# Editing a nanobody against Arabidopsis FAD synthetase 1

The target is chloroplastic FAD synthetase 1 (RIBF1) from Arabidopsis thaliana.

Target sequence: AEGLSPVAGGIVALGKFDALHIGHRELAIQAARIGTPYLLSFVGLAEVLGWKPRAPIVAKCDRKRVLSSWASYCGNIAPVEFEIEFASVRHLNPQQFVEKLSRELRVCGVVAGENYRFGYRASGDASELVRLCKDFGISAYIINSVMDKNQVSVNTEEEDSKSKERGQVSSTRVRHALAAGDVRYVTELLGRPHRVISRTRTQDLTSKRGRISLQTSSLLNLPPGNGVYKACSLIVGDKHPISCKVIVDTSNLYIETEEERFHNSDESQEFQLLGIEFG

Starting nanobody, numbered sequentially along the chain: ELQLVESGGGLVQAGGSLTVSCAASGFTFDYYAMSWSRQAPGKERELVAAITSGGSTYYADTVKGRFTISRDNAKNTLYLQMNSLKPEDTAMYYCAAKPDYWGFDLTEDFDYWGQGTQVTVSG

Here is the predicted structure of the unmutated complex.
Amino acid sequence: AEGLSPVAGGIVALGKFDALHIGHRELAIQAARIGTPYLLSFVGLAEVLGWKPRAPIVAKCDRKRVLSSWASYCGNIAPVEFEIEFASVRHLNPQQFVEKLSRELRVCGVVAGENYRFGYRASGDASELVRLCKDFGISAYIINSVMDKNQVSVNTEEEDSKSKERGQVSSTRVRHALAAGDVRYVTELLGRPHRVISRTRTQDLTSKRGRISLQTSSLLNLPPGNGVYKACSLIVGDKHPISCKVIVDTSNLYIETEEERFHNSDESQEFQLLGIEFG
Amino acid sequence: ELQLVESGGGLVQAGGSLTVSCAASGFTFDYYAMSWSRQAPGKERELVAAITSGGSTYYADTVKGRFTISRDNAKNTLYLQMNSLKPEDTAMYYCAAKPDYWGFDLTEDFDYWGQGTQVTVSG
């Protein structure tokens, strides 16, 4: 019928999902073990909350590729992202939000992290989510935080003798690692190489003296900090990745490769999307 | 202008107790989530406890059962009561805030920070 939610009967993972890191992936994996997995994302957060916009960790146009790559973890069913306008839910108390999940979206279950908070003034927590879901006939599953495996770089002997637990994987930790230029650690946190997307003028895809020059303002998501990155890949359309070196500074991003020319199969377009993988 | 000023740090013996506080000004305190983080020398800053504007709390496993976060919205003050203190609790303790209309992951996105207050646990 008209008005049937795209997520009806599904299992929705609840969260912010800005990084799509391995902790977010774990929520999707657990949802897929129960039923058809969805990520329920909010749009318009910064505008509604009055926050200064921040560059996203994952470019919007690249999110489907990332989620498709999770299919092998999710029983060969890639989770689908469903977006809700935050303005439509910002004033709902916890009960009203769960009622929306049950009545409007008609979800069958939810999956959330143990630190999840929701509802107006963040008045609902994971325990309340479980209680309310029971009241509205929705299954609810709370998932433990995913820990980082790489906290041992400072003192490996102490690590072996004290604890095997690492710090929590988080979008904050991803942003700090990116700012520090630690793209190997970013790869571990994301479970994939970090891909930066640029909306690039077609004329700028031609190498000049073995270098493509892009302005950082053309990037659709957060680059790593200033530095030189030697083991990168350039992705143009559906062609094979091209090995490159990338130099990031405050205003520009320079791509150095031995290939002098990148074919634009659609020369009539003024702009094209360019992928840069770090690591 | 948003300001966060911590106080109450000091030297305390292992097994002892201490309360640190954070005075907030320049914003509507009731609409912010607040947190305490700590940083020991040579280590990364770690979130210790957080509390939403609606009163929901978070505690790191290392302090759960020993520390209590609370807020007094009438006095614009955040508190951390620390009991059964251990030498590994020695750190600079920082107050932080973020706007809090929905919550999501309470452990992330704190953008406003104080200068810190030192807690040293001896013995």

Nothing here was measured experimentally; all structures and binding effects are computational predictions.

## Round 1: S35G

The edit removes the side chain of S35 in the binder's CDR1, which has no steady contact with the target. The predicted verdict is neutral for binding, so the starting sequence remains the working design.

G35 makes no lasting contact either, which probably explains the small effect. Nearby, binder D30 and Y31 lose contact with target R121 at no evident cost.

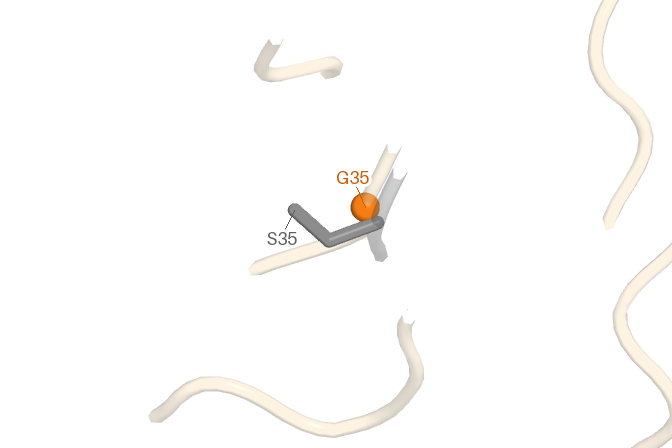
Close-up of S35G, with no target residue near enough to draw; in the close-ups, old side chains are gray, new ones orange and target residues blue. These views use one predicted model apiece and draw its polar contacts as dashes; only those that persist from model to model count as bonds in the text.

## Round 2: T62S

Binder T62 is a framework residue that does not engage the target. With T62S, the binder is predicted to hold the target about as firmly, and the edit is set aside.

S62 also stays off the interface, so the missing methyl group probably matters little. Elsewhere, binder Y32 gains contact with target W51, while binder E108 lets go of target S171.

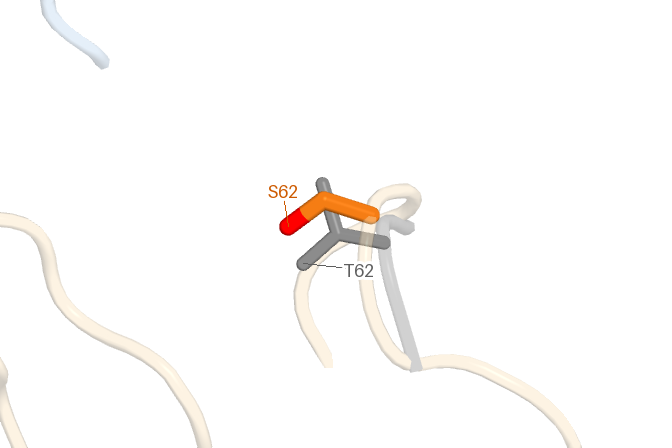
Close-up of T62S, with no target residue near enough to draw.

## Round 3: L106I

In CDR3, binder L106 makes a backbone hydrogen bond with target N115 and rests against target R117. L106I is expected to strengthen the complex greatly, and it enters the working design.

I106 keeps both contacts and now also packs against target N115. Isoleucine branches closer to the backbone than leucine, which may fill space beside N115 and favor the extended shape that backbone pairing needs.

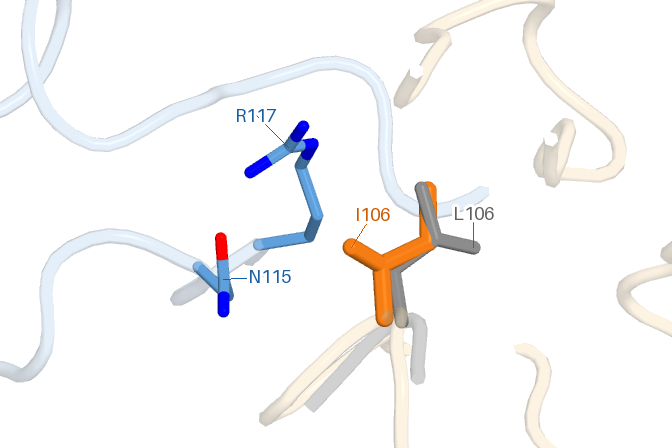
Close-up of L106I with target N115 and R117.

## Round 4: I106L and D109S

I106L restores leucine at the CDR3 position against target N115 and R117. D109S removes a CDR3 aspartate that forms a salt bridge with target K16, lies near the like-charged target D18 and hydrogen-bonds through its backbone to target T172. The pair appears to impair predicted binding severely and is dropped.

The variant has no reliable pose from which to read contacts. Undoing round 3 could explain much of the loss. Removing the charge may add to it, but its share is uncertain.

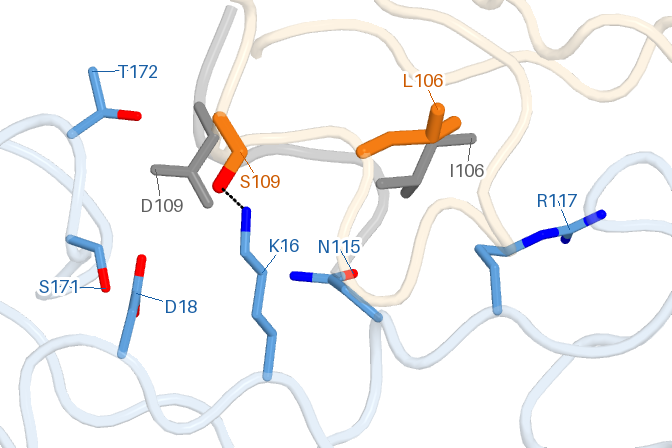
Close-up of D109S and I106L with target K16, D18, N115, R117, S171 and T172.

## Round 5: S53Y and T107Y

Two small binder residues become tyrosines: S53 in CDR2, which hydrogen-bonds with target R121, and T107 in CDR3, which leans on target N115. The computed verdict is strongly destabilizing for binding, and neither edit is kept.

Again, the binder cannot be placed with confidence. An aromatic ring may be too bulky at one or both of these close contacts, though neither edit can be blamed individually.

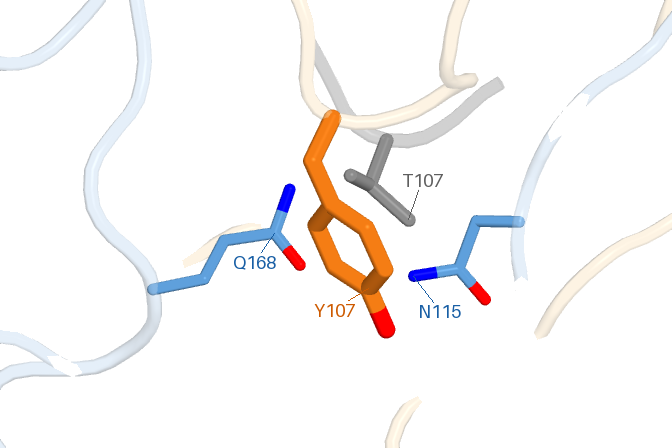
Close-up of T107Y with target N115 and Q168.

## Round 6: T28D, D100S and T107S

Binder T28 in CDR1 has no stable partner on the target. In CDR3, D100 grazes target L49 and T107 sits against target N115. With T28D, D100S and T107S, the binder is predicted to hold the target more firmly, and all three join the working design.

S107 stays against target N115 and hydrogen-bonds to both it and target Q168. S100 only brushes target W51, and D28 makes no steady contact. Binder D30 gains a salt bridge with target R121, while binder D109 loses its bridge to target K16. Serine may place its hydroxyl more freely than threonine at 107, but the gain belongs to the three edits together.

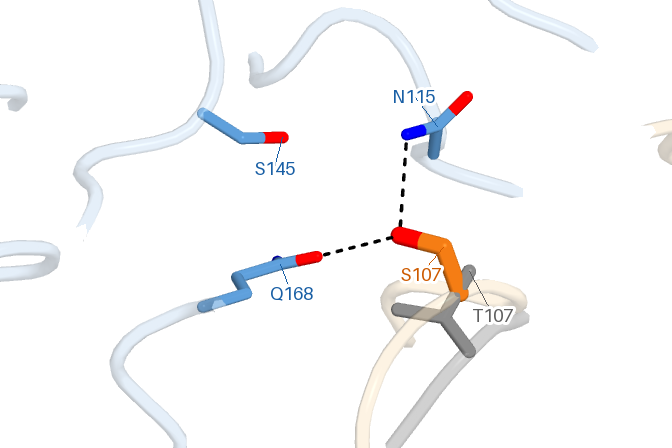
Close-up of T107S with target N115, S145 and Q168.

## Round 7: F104Q and D111L

Both edits are in CDR3. Binder F104 packs against target R117 and A122 and pairs with the R117 backbone. Binder D111 forms a salt bridge with target R54 and a hydrogen bond to target T172. F104Q with D111L is expected to weaken the complex, so the working design stands.

Q104 keeps the backbone bond but loses the ring's packing. L111 lies against target W51 and R54, without either polar interaction. Both losses are plausible causes: glutamine offers less nonpolar surface, and leucine cannot complement a positive charge.

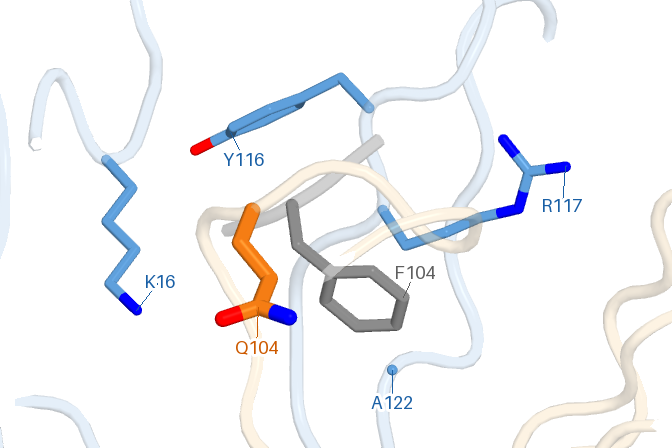
Close-up of F104Q with target K16, Y116, R117 and A122.

## Round 8: S35G, T62S and E108Q

The two edits at noncontacting positions, S35G and T62S, return with E108Q, which neutralizes a CDR3 glutamate resting on target S170. The set appears to have essentially no effect on predicted binding and is not carried forward.

Q108 still touches target S170, adds packing on target Q168 and hydrogen-bonds to the backbone of target V169. G35 and S62 remain out of contact. Losses elsewhere, including the salt bridge from binder D30 to target R121, may offset the gains.

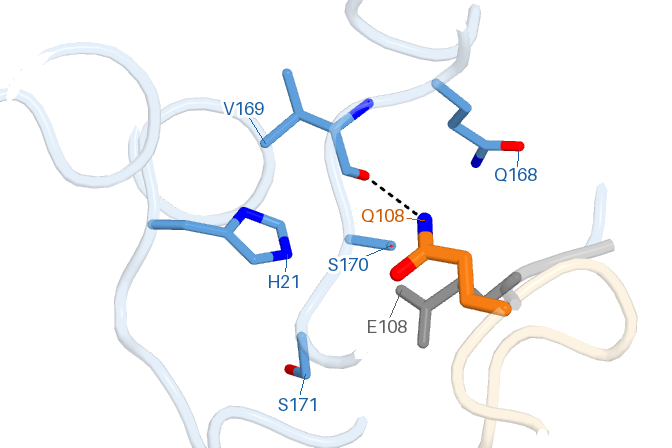
Close-up of E108Q with target H21, Q168, V169, S170 and S171.

## Round 9: S35G

S35G is now tried alone on the working design, where binder S35 still has no steady target contact. The predicted verdict is destabilizing for binding, and the edit is left out.

G35 gains no partner. Elsewhere, binder D105 loses its hydrogen bond to target Q168 and binder D109 loses its salt bridge with target R173, while framework residues pick up contacts. Glycine may alter how CDR3 is supported, but the neutral result in round 1 means any such effect would depend on the surrounding sequence.

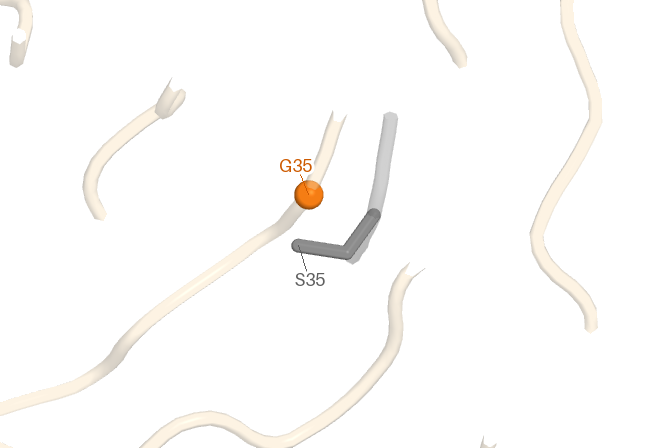
Close-up of S35G, with no target residue close enough to show.

## Round 10: S35G and T62S

S35G in CDR1 is paired with T62S in the framework, and neither old residue engages the target. With both edits, the modelled binder holds the target slightly more firmly, and the pair enters the working design.

Neither new residue makes a steady contact, so the interface does not explain the gain. Comparison with round 9 suggests that T62S offsets S35G in this background, but the margin over the previous working design is small.

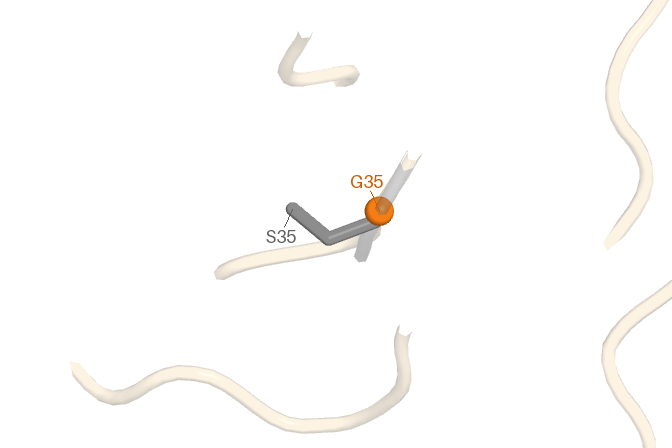
Close-up of S35G, with no target residue within drawing range.

## Round 11: S56H and G103F

Binder S56 in CDR2 hydrogen-bonds to target R117, and G103 in CDR3 pairs with that arginine's backbone. S56H with G103F is expected to weaken the complex greatly, and both are discarded.

H56 rests on target R117 and S123, and F103 meets target F42, L45 and Y116, but both hydrogen bonds are gone. Binder T52 and G54 also lose their bonds to the backbone of target A122 and R121, respectively. The added bulk probably disturbs a close polar fit that the new packing cannot replace, though either edit could be responsible.

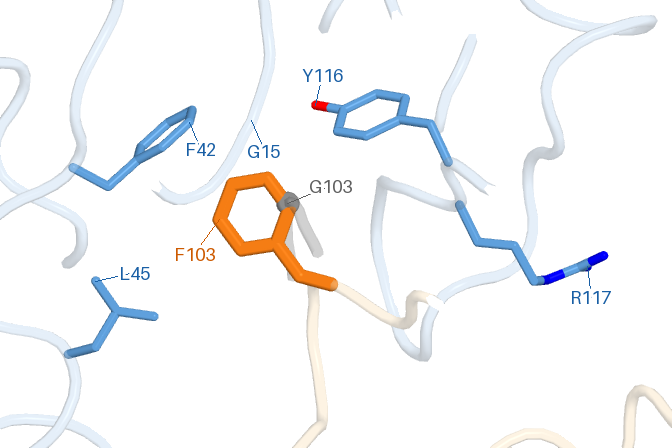
Close-up of G103F with target G15, F42, L45, Y116 and R117.

## Round 12: D28T and E108Q

D28T restores threonine at a CDR1 position with no steady contact, and E108Q replaces the CDR3 glutamate beside target S170. The edits appear to leave predicted binding about the same and are not adopted.

T28 stays clear of the target and Q108 keeps the contact with target S170, suggesting that neither negative charge is essential. Binder D109 and D111 lose polar contacts with target R173 and T172, respectively, without an evident penalty.

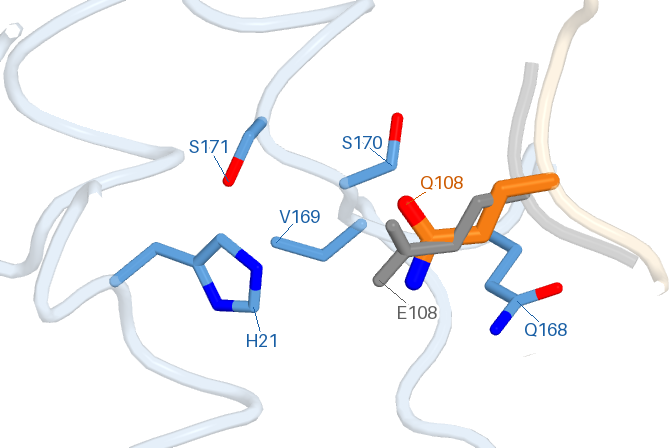
Close-up of E108Q beside target H21, Q168, V169, S170 and S171.

## Round 13: W102L, G103Q and S107N

All three edits lie in CDR3. Binder W102 sits in a largely hydrophobic pocket that includes target F42, F86, V89, L92 and F97. G103 pairs with the backbone of target R117, and S107 hydrogen-bonds to target N115 and Q168. The computed verdict is strongly destabilizing for binding, and the working design is unchanged.

The binder shifts on the target. L102 now meets target G15, K16 and F42 and takes up the backbone bond with target R117. Q103 only skims target N115 and R117, and N107 bonds to target S163 instead. Leucine is plausibly too small to anchor the pocket, but the other edits may also drive the shift.

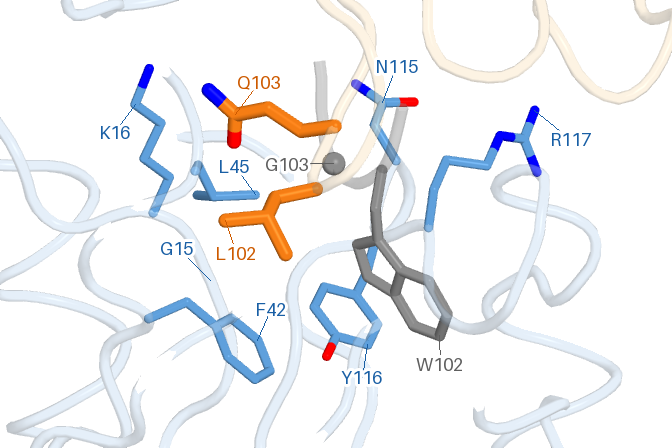
Close-up of W102L and G103Q, with the old binder laid onto the new pose, beside target G15, K16, F42, L45, N115, Y116 and R117.

## Round 14: D28T and K98R

Neither binder D28 in CDR1 nor K98 in CDR3 keeps a contact with the target. With D28T and K98R, the binder is predicted to hold the target about as firmly, and the edits are not kept.

T28 and R98 find no steady partners either, which probably explains why so little changes.

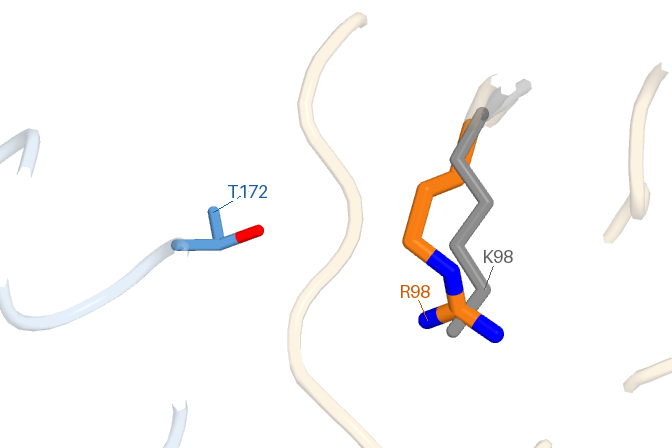
Close-up of K98R with target T172.

## The final design

The best design is the working design from round 10, carrying T28D, S35G, T62S, D100S, L106I and T107S. It is predicted to bind far better than the start, and its interface is modelled with confidence.

Final sequence: ELQLVESGGGLVQAGGSLTVSCAASGFDFDYYAMGWSRQAPGKERELVAAITSGGSTYYADSVKGRFTISRDNAKNTLYLQMNSLKPEDTAMYYCAAKPSYWGFDISEDFDYWGQGTQVTVSG

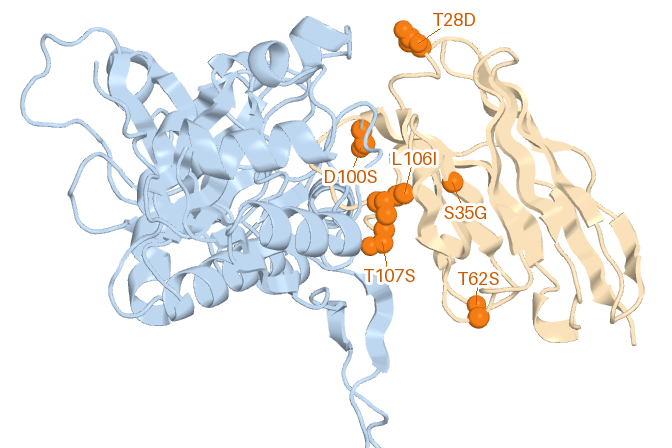
The whole final complex, with the target pale blue, the binder pale orange and the side chains that differ from the start as orange spheres.

## What this target wants from a binder

The predictions favor a CDR3 that combines hydrophobic anchoring with backbone pairing. Binder W102 fills the pocket around target F42, F86 and F97, while binder G103, F104 and I106 bond to the backbone of target R117 and N115. Isoleucine at 106 is the best-supported choice, because a single edit isolates its large predicted gain. Combined edits suggest keeping aromatics at binder positions 102 and 104, glycine at 103 and a small hydroxyl side chain at 107.

Around this core, the models favor small CDR2 residues (T52, S53, G54 and S56) that hydrogen-bond with target R117, R121 and A122. Binder Y31, Y32 and Y101 cover target W51, and acidic binder D109 and D111 face target R173 and R54.

The predictions argue against adding bulk at binder positions 53, 56, 103 and 107, replacing the aromatic anchors, or removing the charges at 109 and 111, although each was tried only alongside other edits. Binder positions 28, 98 and 108 tolerate the modest changes tried, and the effects at 35 and 62 depend on the rest of the sequence.